Interviewer: The target is transcriptional regulator HU subunit alpha from Alphaproteobacteria, with this sequence: MNKNELVSAVAEKAGLSKAQATEAVDAVFTSIEGALSGGDDLRLVGFGTFSVSRREASKGRNPSTGAEVDIPARNVPKFTPGKGLKDAVNKR

The starting design is a 65-residue minibinder: GPITAKEVIFLLILLIQDFRNTKDPDEKLGYATGFGAILLMYENLLSEKDVEAYEKTYKEMMKQL

Modelled complex:
């Protein structure tokens, strides 16, 4: 599922126009960004917790191009799944 | 400032590495879910070729869970 498909699903489930659903989905993402950039966690009960961790400089490989990339030290978002999400994934 | 495509690619690569480097299935789920969320949040900054490659990577991660 990509973002456009998510927006369409939200529009259908919430009874919104596509434009309204786009705004709502973008607002959810902006709210997550705001919490994490402020140094806070975002806990979604039953789903999981978004947090921030620190990574030292490293190297990686871009799977799209196959190229090695140098990655500077940076803060990275981390997701810790909650019980509800863990249970849902394991029913399949 | 606003996140760039290059920064998104860095995050996605690091999450792939973290997923591959852990033996803990709860951590694997966390890294895979985080990867999917980052891709959903920022795919509009990426080329269609990159999005296709990262969507394929995401599906491969989910198969291992």

Where does it sit?

Designer: Binder helix 1 lies along the target's strands, among V69, I71, R55 and R74. Helix 2 crosses a hydrophobic surface that includes the target's F29, F50, F79 and V89, and helix 3 meets the target's loop at P63 and S64. All structures and outcomes here are computed by a model, not measured.

Interviewer: The first step puts F10Y and Q17W into the binder. What happens?

Designer: It scores below the baseline, meaning the best design so far, which stays in place until something beats it. F10 rests against the target's V69, I71, P72 and R74, while Q17 hydrogen-bonds to the backbone of target K59. The variant has no reliable pose. Tryptophan may be too bulky for that polar contact, but neither mutation is tested alone.

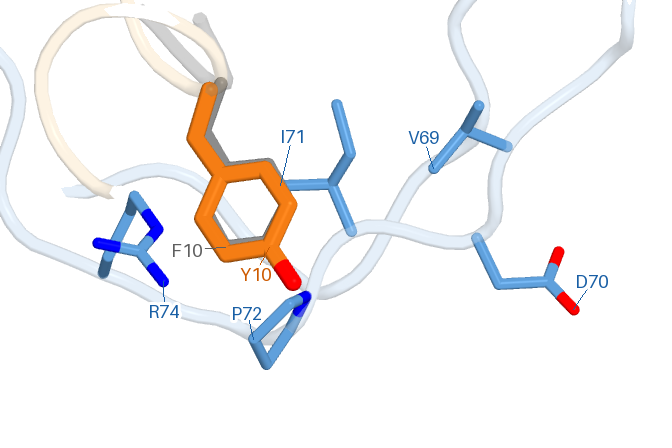
F10Y near target V69, I71, P72 and R74, with the old side chain gray, the new one orange and target residues blue. These views use one predicted model apiece and draw its polar contacts as dashes; only those that persist from model to model count as bonds in the text.

Interviewer: What about L29A with E43D?

Designer: That scores far below the baseline. On helix 2, L29 nestles among the target's P81, K86 and V89, and E43 hydrogen-bonds to the backbone of target K3. Both replacements are shorter and may fail to reach, though the variant's placement is too uncertain to show it.

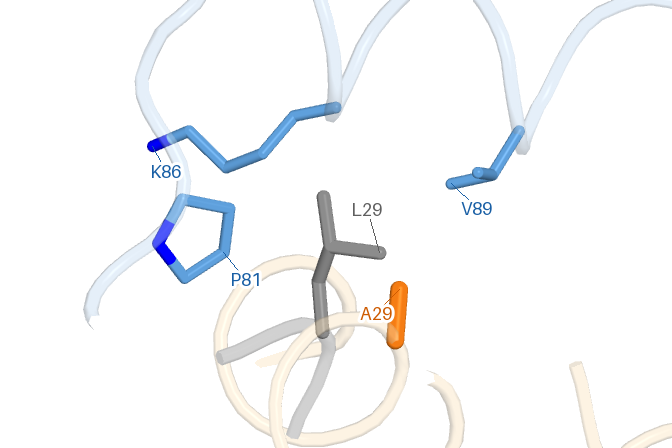
L29A beside target P81, K86 and V89.

Interviewer: And F10L with L14Y?

Designer: This pair also scores far below the baseline. F10 and L14, a helical turn apart, share the target's I71 and R74. Removing one ring and adding another could spoil their joint fit, but there is no dependable structure to confirm that.

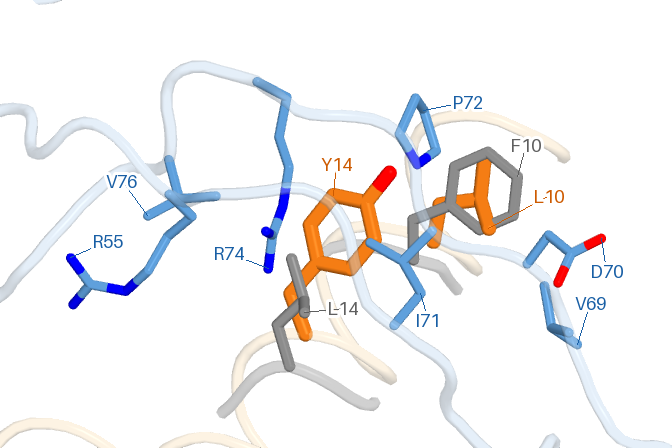
F10L and L14Y with target R55, V69, I71, P72 and R74.

Interviewer: How do L29K and Y42H fare?

Designer: They score far below the baseline, and the model cannot settle on a pose. Lysine would put a positive charge on a largely nonpolar patch beside target K86. Histidine, being shorter than tyrosine, might also lose Y42's hydrogen bond to target E33.

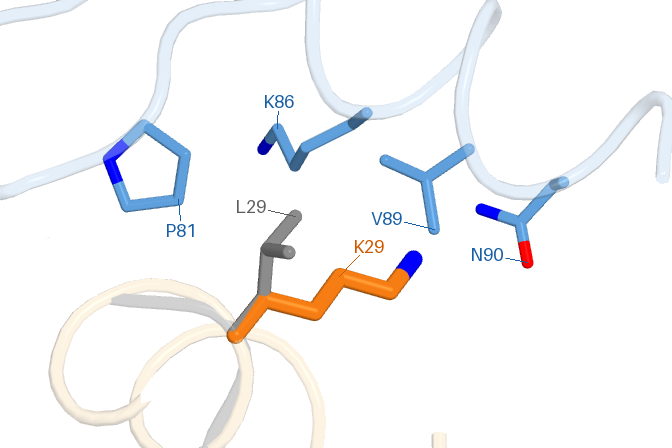
L29K overlaid on the earlier design's pose, near target P81, K86, V89 and N90.

Interviewer: Suppose methionine comes in, with I13M and L40M.

Designer: The variant scores about level with the baseline and is not kept. M13 retains the target's R61, N62 and I71 while trading G60 for V69. M40 adds target L6 to its contacts with N2, K3 and F29, and the backbone of binder L65 gains a hydrogen bond to target R92. Both sites seem to accept a flexible hydrophobic residue, though the added contacts bring no clear benefit.

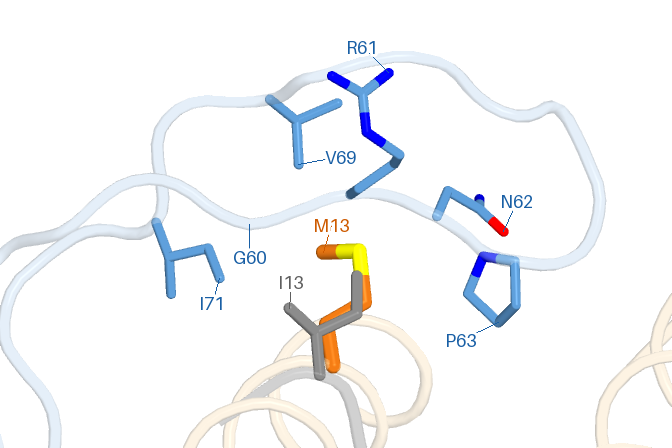
I13M among target G60, R61, N62, V69 and I71.

Interviewer: What comes of L14D and G30A?

Designer: They score below the baseline, with no trustworthy pose. Aspartate would be a poor substitute for leucine against target I71, even with arginines nearby. G30 only brushes the target's F79 and P81, and whether a methyl group fits there is unclear.

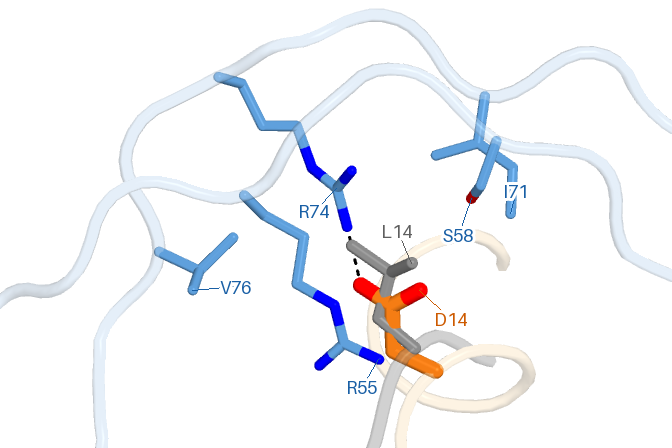
L14D near target R55, S58, I71, R74 and V76.

Interviewer: The next step pairs A37V with Y54F.

Designer: It scores far above the baseline, and both mutations carry forward. V37 lies against target F50 as alanine does, probably filling the space more fully. F54 keeps its ring on target P63 but gives up tyrosine's hydrogen bond to target N62, so that bond appears dispensable. Better nonpolar packing is a plausible explanation, although the credit cannot be divided between the two.

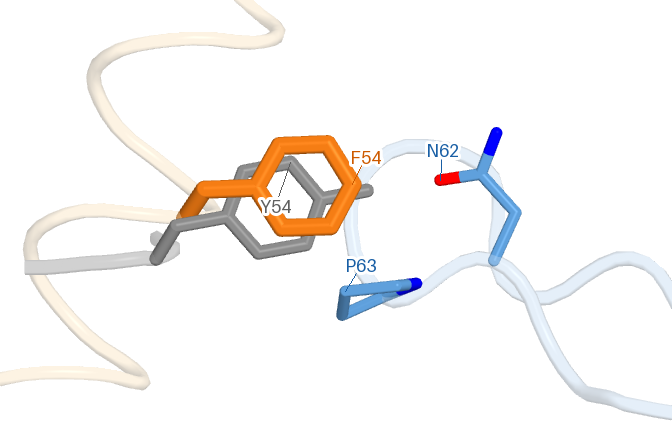
Y54F beside target N62 and P63.

Interviewer: From there, what do D50L and F54T do?

Designer: Together they score below the new baseline. L50 touches the target's P63 and S64 but loses aspartate's hydrogen bond to S64. T54 still meets P63, and binder I13 picks up target P63 and V69. The lost bond, or the missing ring against proline, may outweigh those gains.

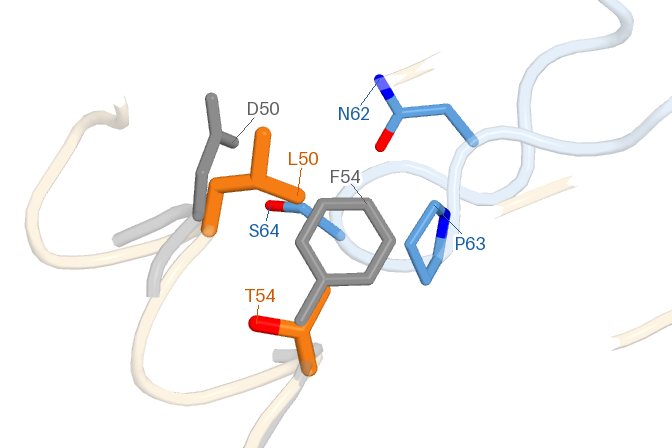
D50L and F54T at target N62, P63 and S64.

Interviewer: And F10E with D26E?

Designer: That combination scores far below the baseline. E10 forms a salt bridge with target R74 and still touches I71, but loses the target's V69 and P72. E26 preserves the salt bridge to target K86. This points to the loss of the ring at position 10, for which a charge pair apparently cannot compensate.

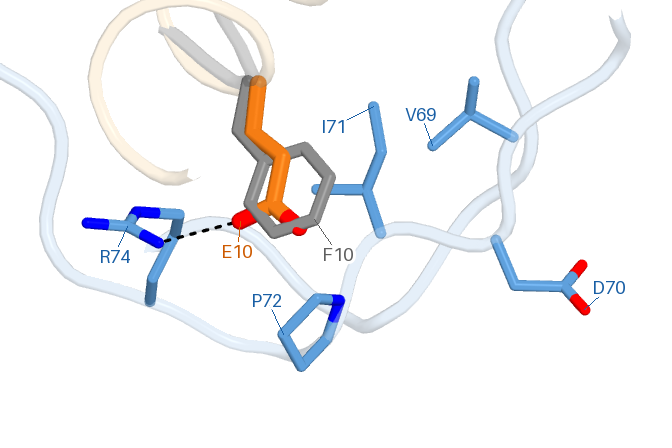
F10E with target V69, I71, P72 and R74.

Interviewer: What about I3V and E43G?

Designer: They score below the baseline. In the current design E43 only grazes target K3, and glycine makes no lasting contact. Binder position 3 goes from no stable contact to a faint one with target E33. Such small changes do not explain the result.

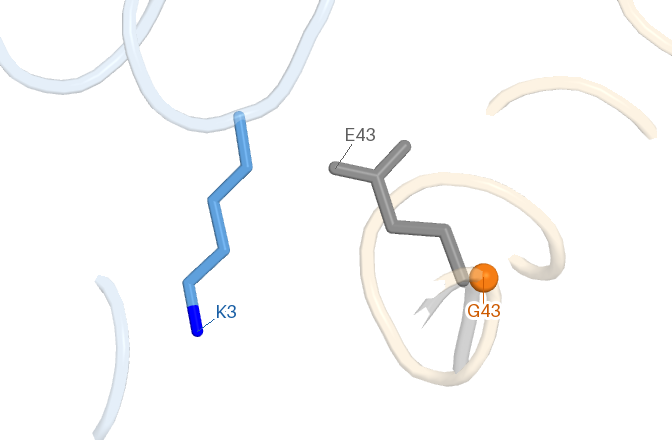
E43G near target K3.

Interviewer: How does F10R with L11Q turn out?

Designer: It scores far below the baseline and cannot be placed with confidence. Arginine would replace the aromatic ring with a positive charge next to target R74, which may repel it. Glutamine might also disturb the packing of L11 against the target's V76 and P77.

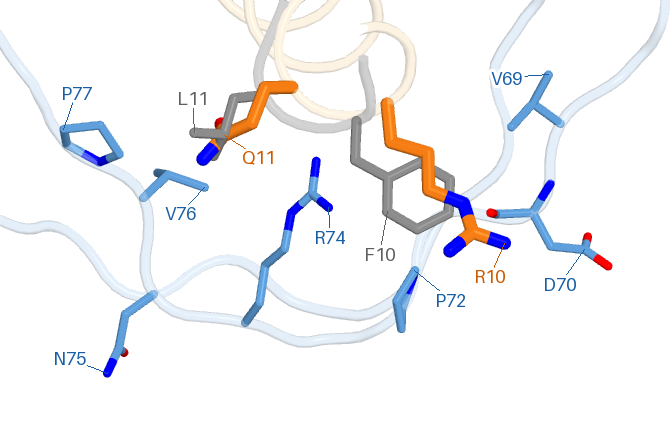
F10R and L11Q near target V69, P72, R74, V76 and P77.

Interviewer: And F10Y with L11E, at the same positions?

Designer: This step scores above the baseline, so both mutations stay. Y10 keeps the ring's contacts with the target's V69, I71, P72 and R74. E11 leaves target V76, remains against P77 and forms a salt bridge with R74. Binder E7 also pairs with that arginine, while I13 gains target V69 and L14 shifts from target R74 to R55. The likely lesson is to supply negative charge beside the ring while keeping the ring itself. Since tyrosine is tolerated here, Q17W becomes the stronger suspect in the first step, although the surrounding sequence differs.

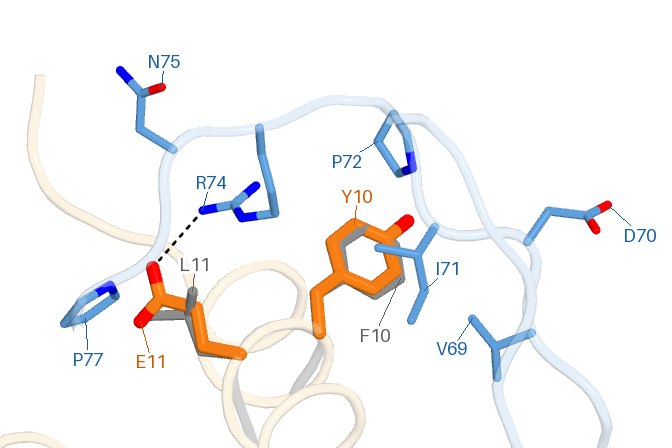
F10Y and L11E with target V69, I71, P72, R74 and P77.

Interviewer: What follows from I13F and G34F?

Designer: The design scores far below the baseline, and its pose is uncertain. I13 fits against the target's G60, R61, N62, V69 and I71, while G34 just skims target F79. A large, rigid ring could crowd either spot.

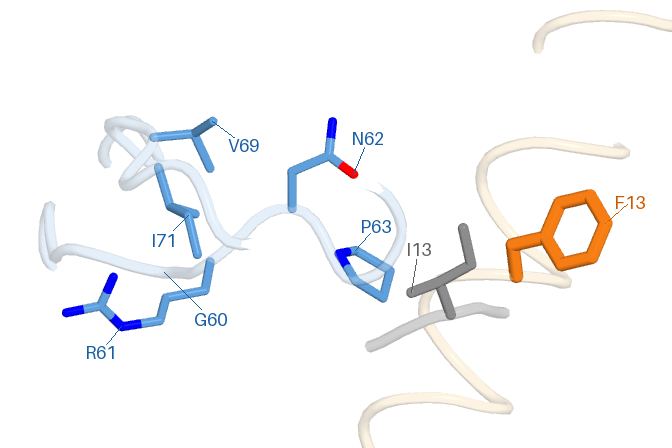
I13F among target G60, R61, N62, V69 and I71.

Interviewer: Now take Y31K and M62K.

Designer: Those score below the baseline. Y31 has only a glancing contact with target F79, M62 has no persistent one, and neither lysine engages the target. Elsewhere, binder I13 loses target V69 and binder L29 loses a baseline contact with target L85, though L14 regains target R74. The effect may be indirect, perhaps through how the binder's helices pack together.

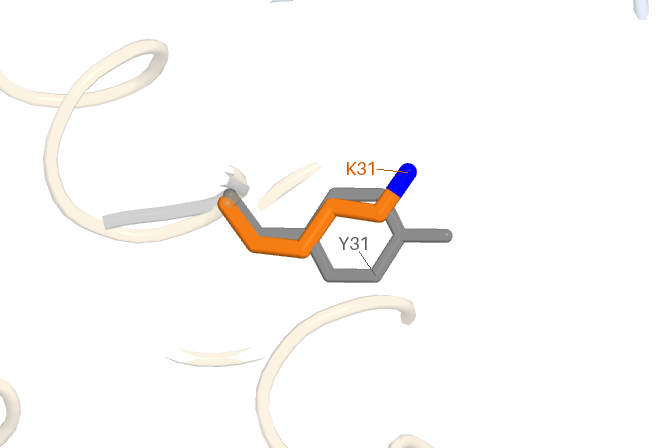
Y31K, with no target residue close enough to draw.

Interviewer: What about L14I with Q17N?

Designer: The pair scores above the baseline and becomes part of it. I14 keeps the target's R55 and I71 and also reaches R74. N17 makes the same hydrogen bond to the backbone of target K59 with a shorter side chain. Isoleucine's branching may fit better, or asparagine may have less flexibility to give up; this step does not separate them.

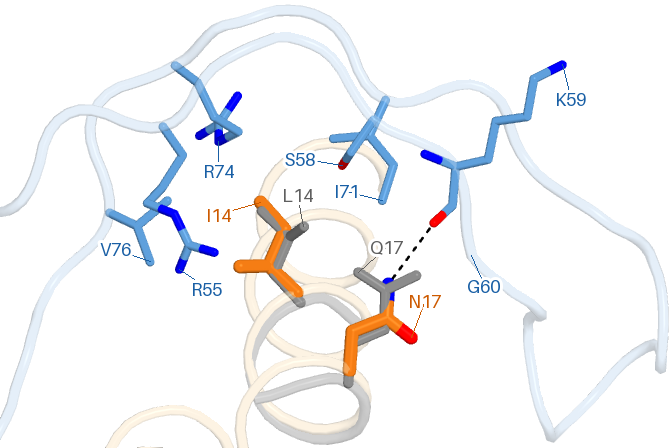
L14I and Q17N near target R55, K59, I71 and R74.

Interviewer: How do D26E and L29K do together?

Designer: They score far below the baseline, and the binder shifts position. The salt bridge from D26 to target K86 disappears, as does the packing of L29 against the target's P81, L85, K86 and V89. Binder Y10 also loses target I71 and P72. New links, including N17 to target S58 and D18 to target R74, do not make up for this. L29K is the likelier cause, since E26 keeps its salt bridge when paired with F10E and every variant lacking L29 falls steeply.

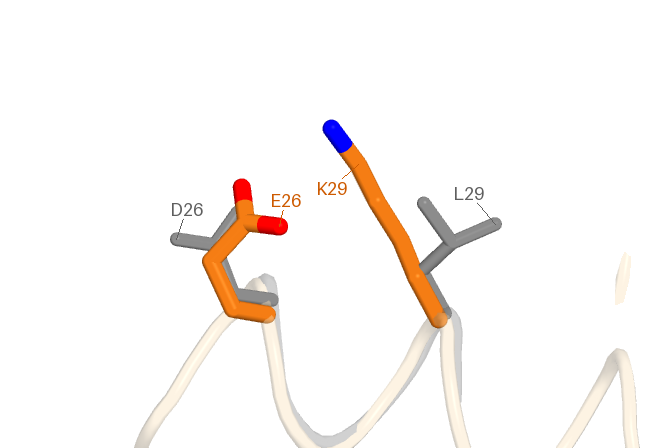
D26E and L29K, with the earlier binder overlaid on the variant's pose and no target residue near enough to draw.

Interviewer: And L15R with L65M?

Designer: That variant scores far below the baseline, with no reliable placement. L15 lightly touches target P77, and L65 bonds to target R92 through its backbone, which methionine could also do. These contacts explain little, though added positive charge may be unwelcome on such a basic target.

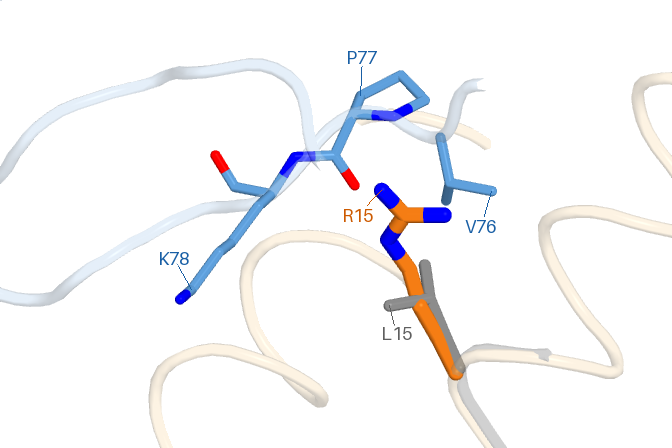
L15R overlaid on the earlier design's pose, beside target V76, P77 and K78.

Interviewer: What happens with Y42E and E43D?

Designer: They score far below the baseline too, leaving the pose unresolved. Y42 hydrogen-bonds to target E33, and glutamate would set like charges near each other. E43 merely brushes the target's N2 and K3, but aspartate is less favorable in a helix, so either mutation could contribute.

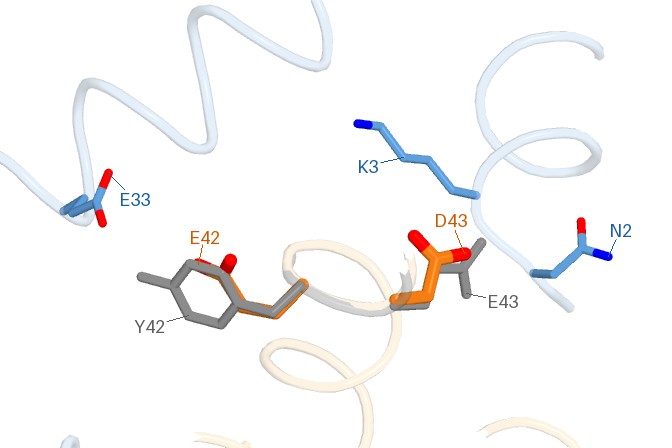
Y42E and E43D overlaid on the earlier design's pose, near target N2, K3 and E33.

Interviewer: How about I14Y and I16T?

Designer: This step scores far below the baseline, and the model offers no firm pose. Tyrosine may be too large for the space I14 occupies among the target's R55, I71 and R74, consistent with the earlier L14Y variant. Threonine would also offer less nonpolar surface than I16 to target P63.

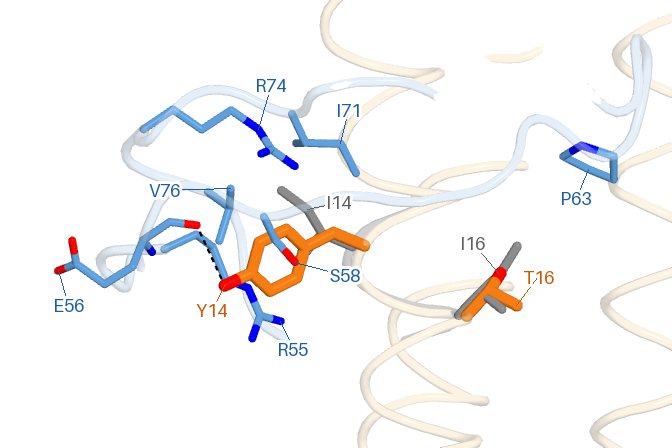
I14Y and I16T with target R55, P63, I71 and R74.

Interviewer: Which design comes out best overall?

Designer: The one carrying F10Y, L11E, L14I, Q17N, A37V and Y54F. It scores far above the starting design, and its interface is predicted with confidence. Its sequence is: GPITAKEVIYELIILINDFRNTKDPDEKLGYATGFGVILLMYENLLSEKDVEAFEKTYKEMMKQL

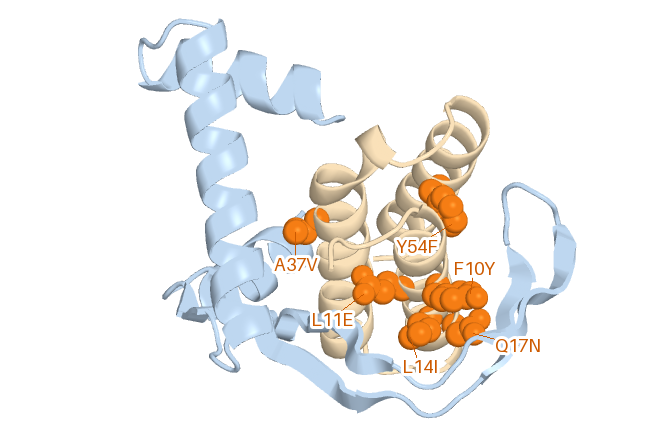
The whole final complex, with the target pale blue, the binder pale orange and side chains that differ from the start as orange spheres.

Interviewer: So what does this target want from a binder?

Designer: Because the mutations come in pairs, preferences at single positions are inferences. On helix 1, the predictions favor an aromatic ring at 10 against the target's V69, I71 and P72, with acidic residues at 7 and 11 near target R74 and at 18 near target R55. They favor aliphatic side chains at 13, 14 and 16, and a compact amide at 17 for the backbone of target K59.

On helix 2, the favored arrangement has an acid at 26 for target K86, leucine at 29 against target P81 and V89, valine at 37 on target F50, and tyrosine at 42 for target E33, with hydrophobic residues at 40 and 41 over target F29. On helix 3, it has aspartate at 50 for target S64 and phenylalanine at 54 on target P63.

The predictions argue against losing the ring at 10, shrinking or charging 29, putting bulky aromatics at 13, 14, 17 or 34, and placing an acid at 42. Every variant that adds lysine or arginine scores below its baseline. Negative charge appears most useful where it reaches a basic target residue while the main hydrophobic contacts stay in place.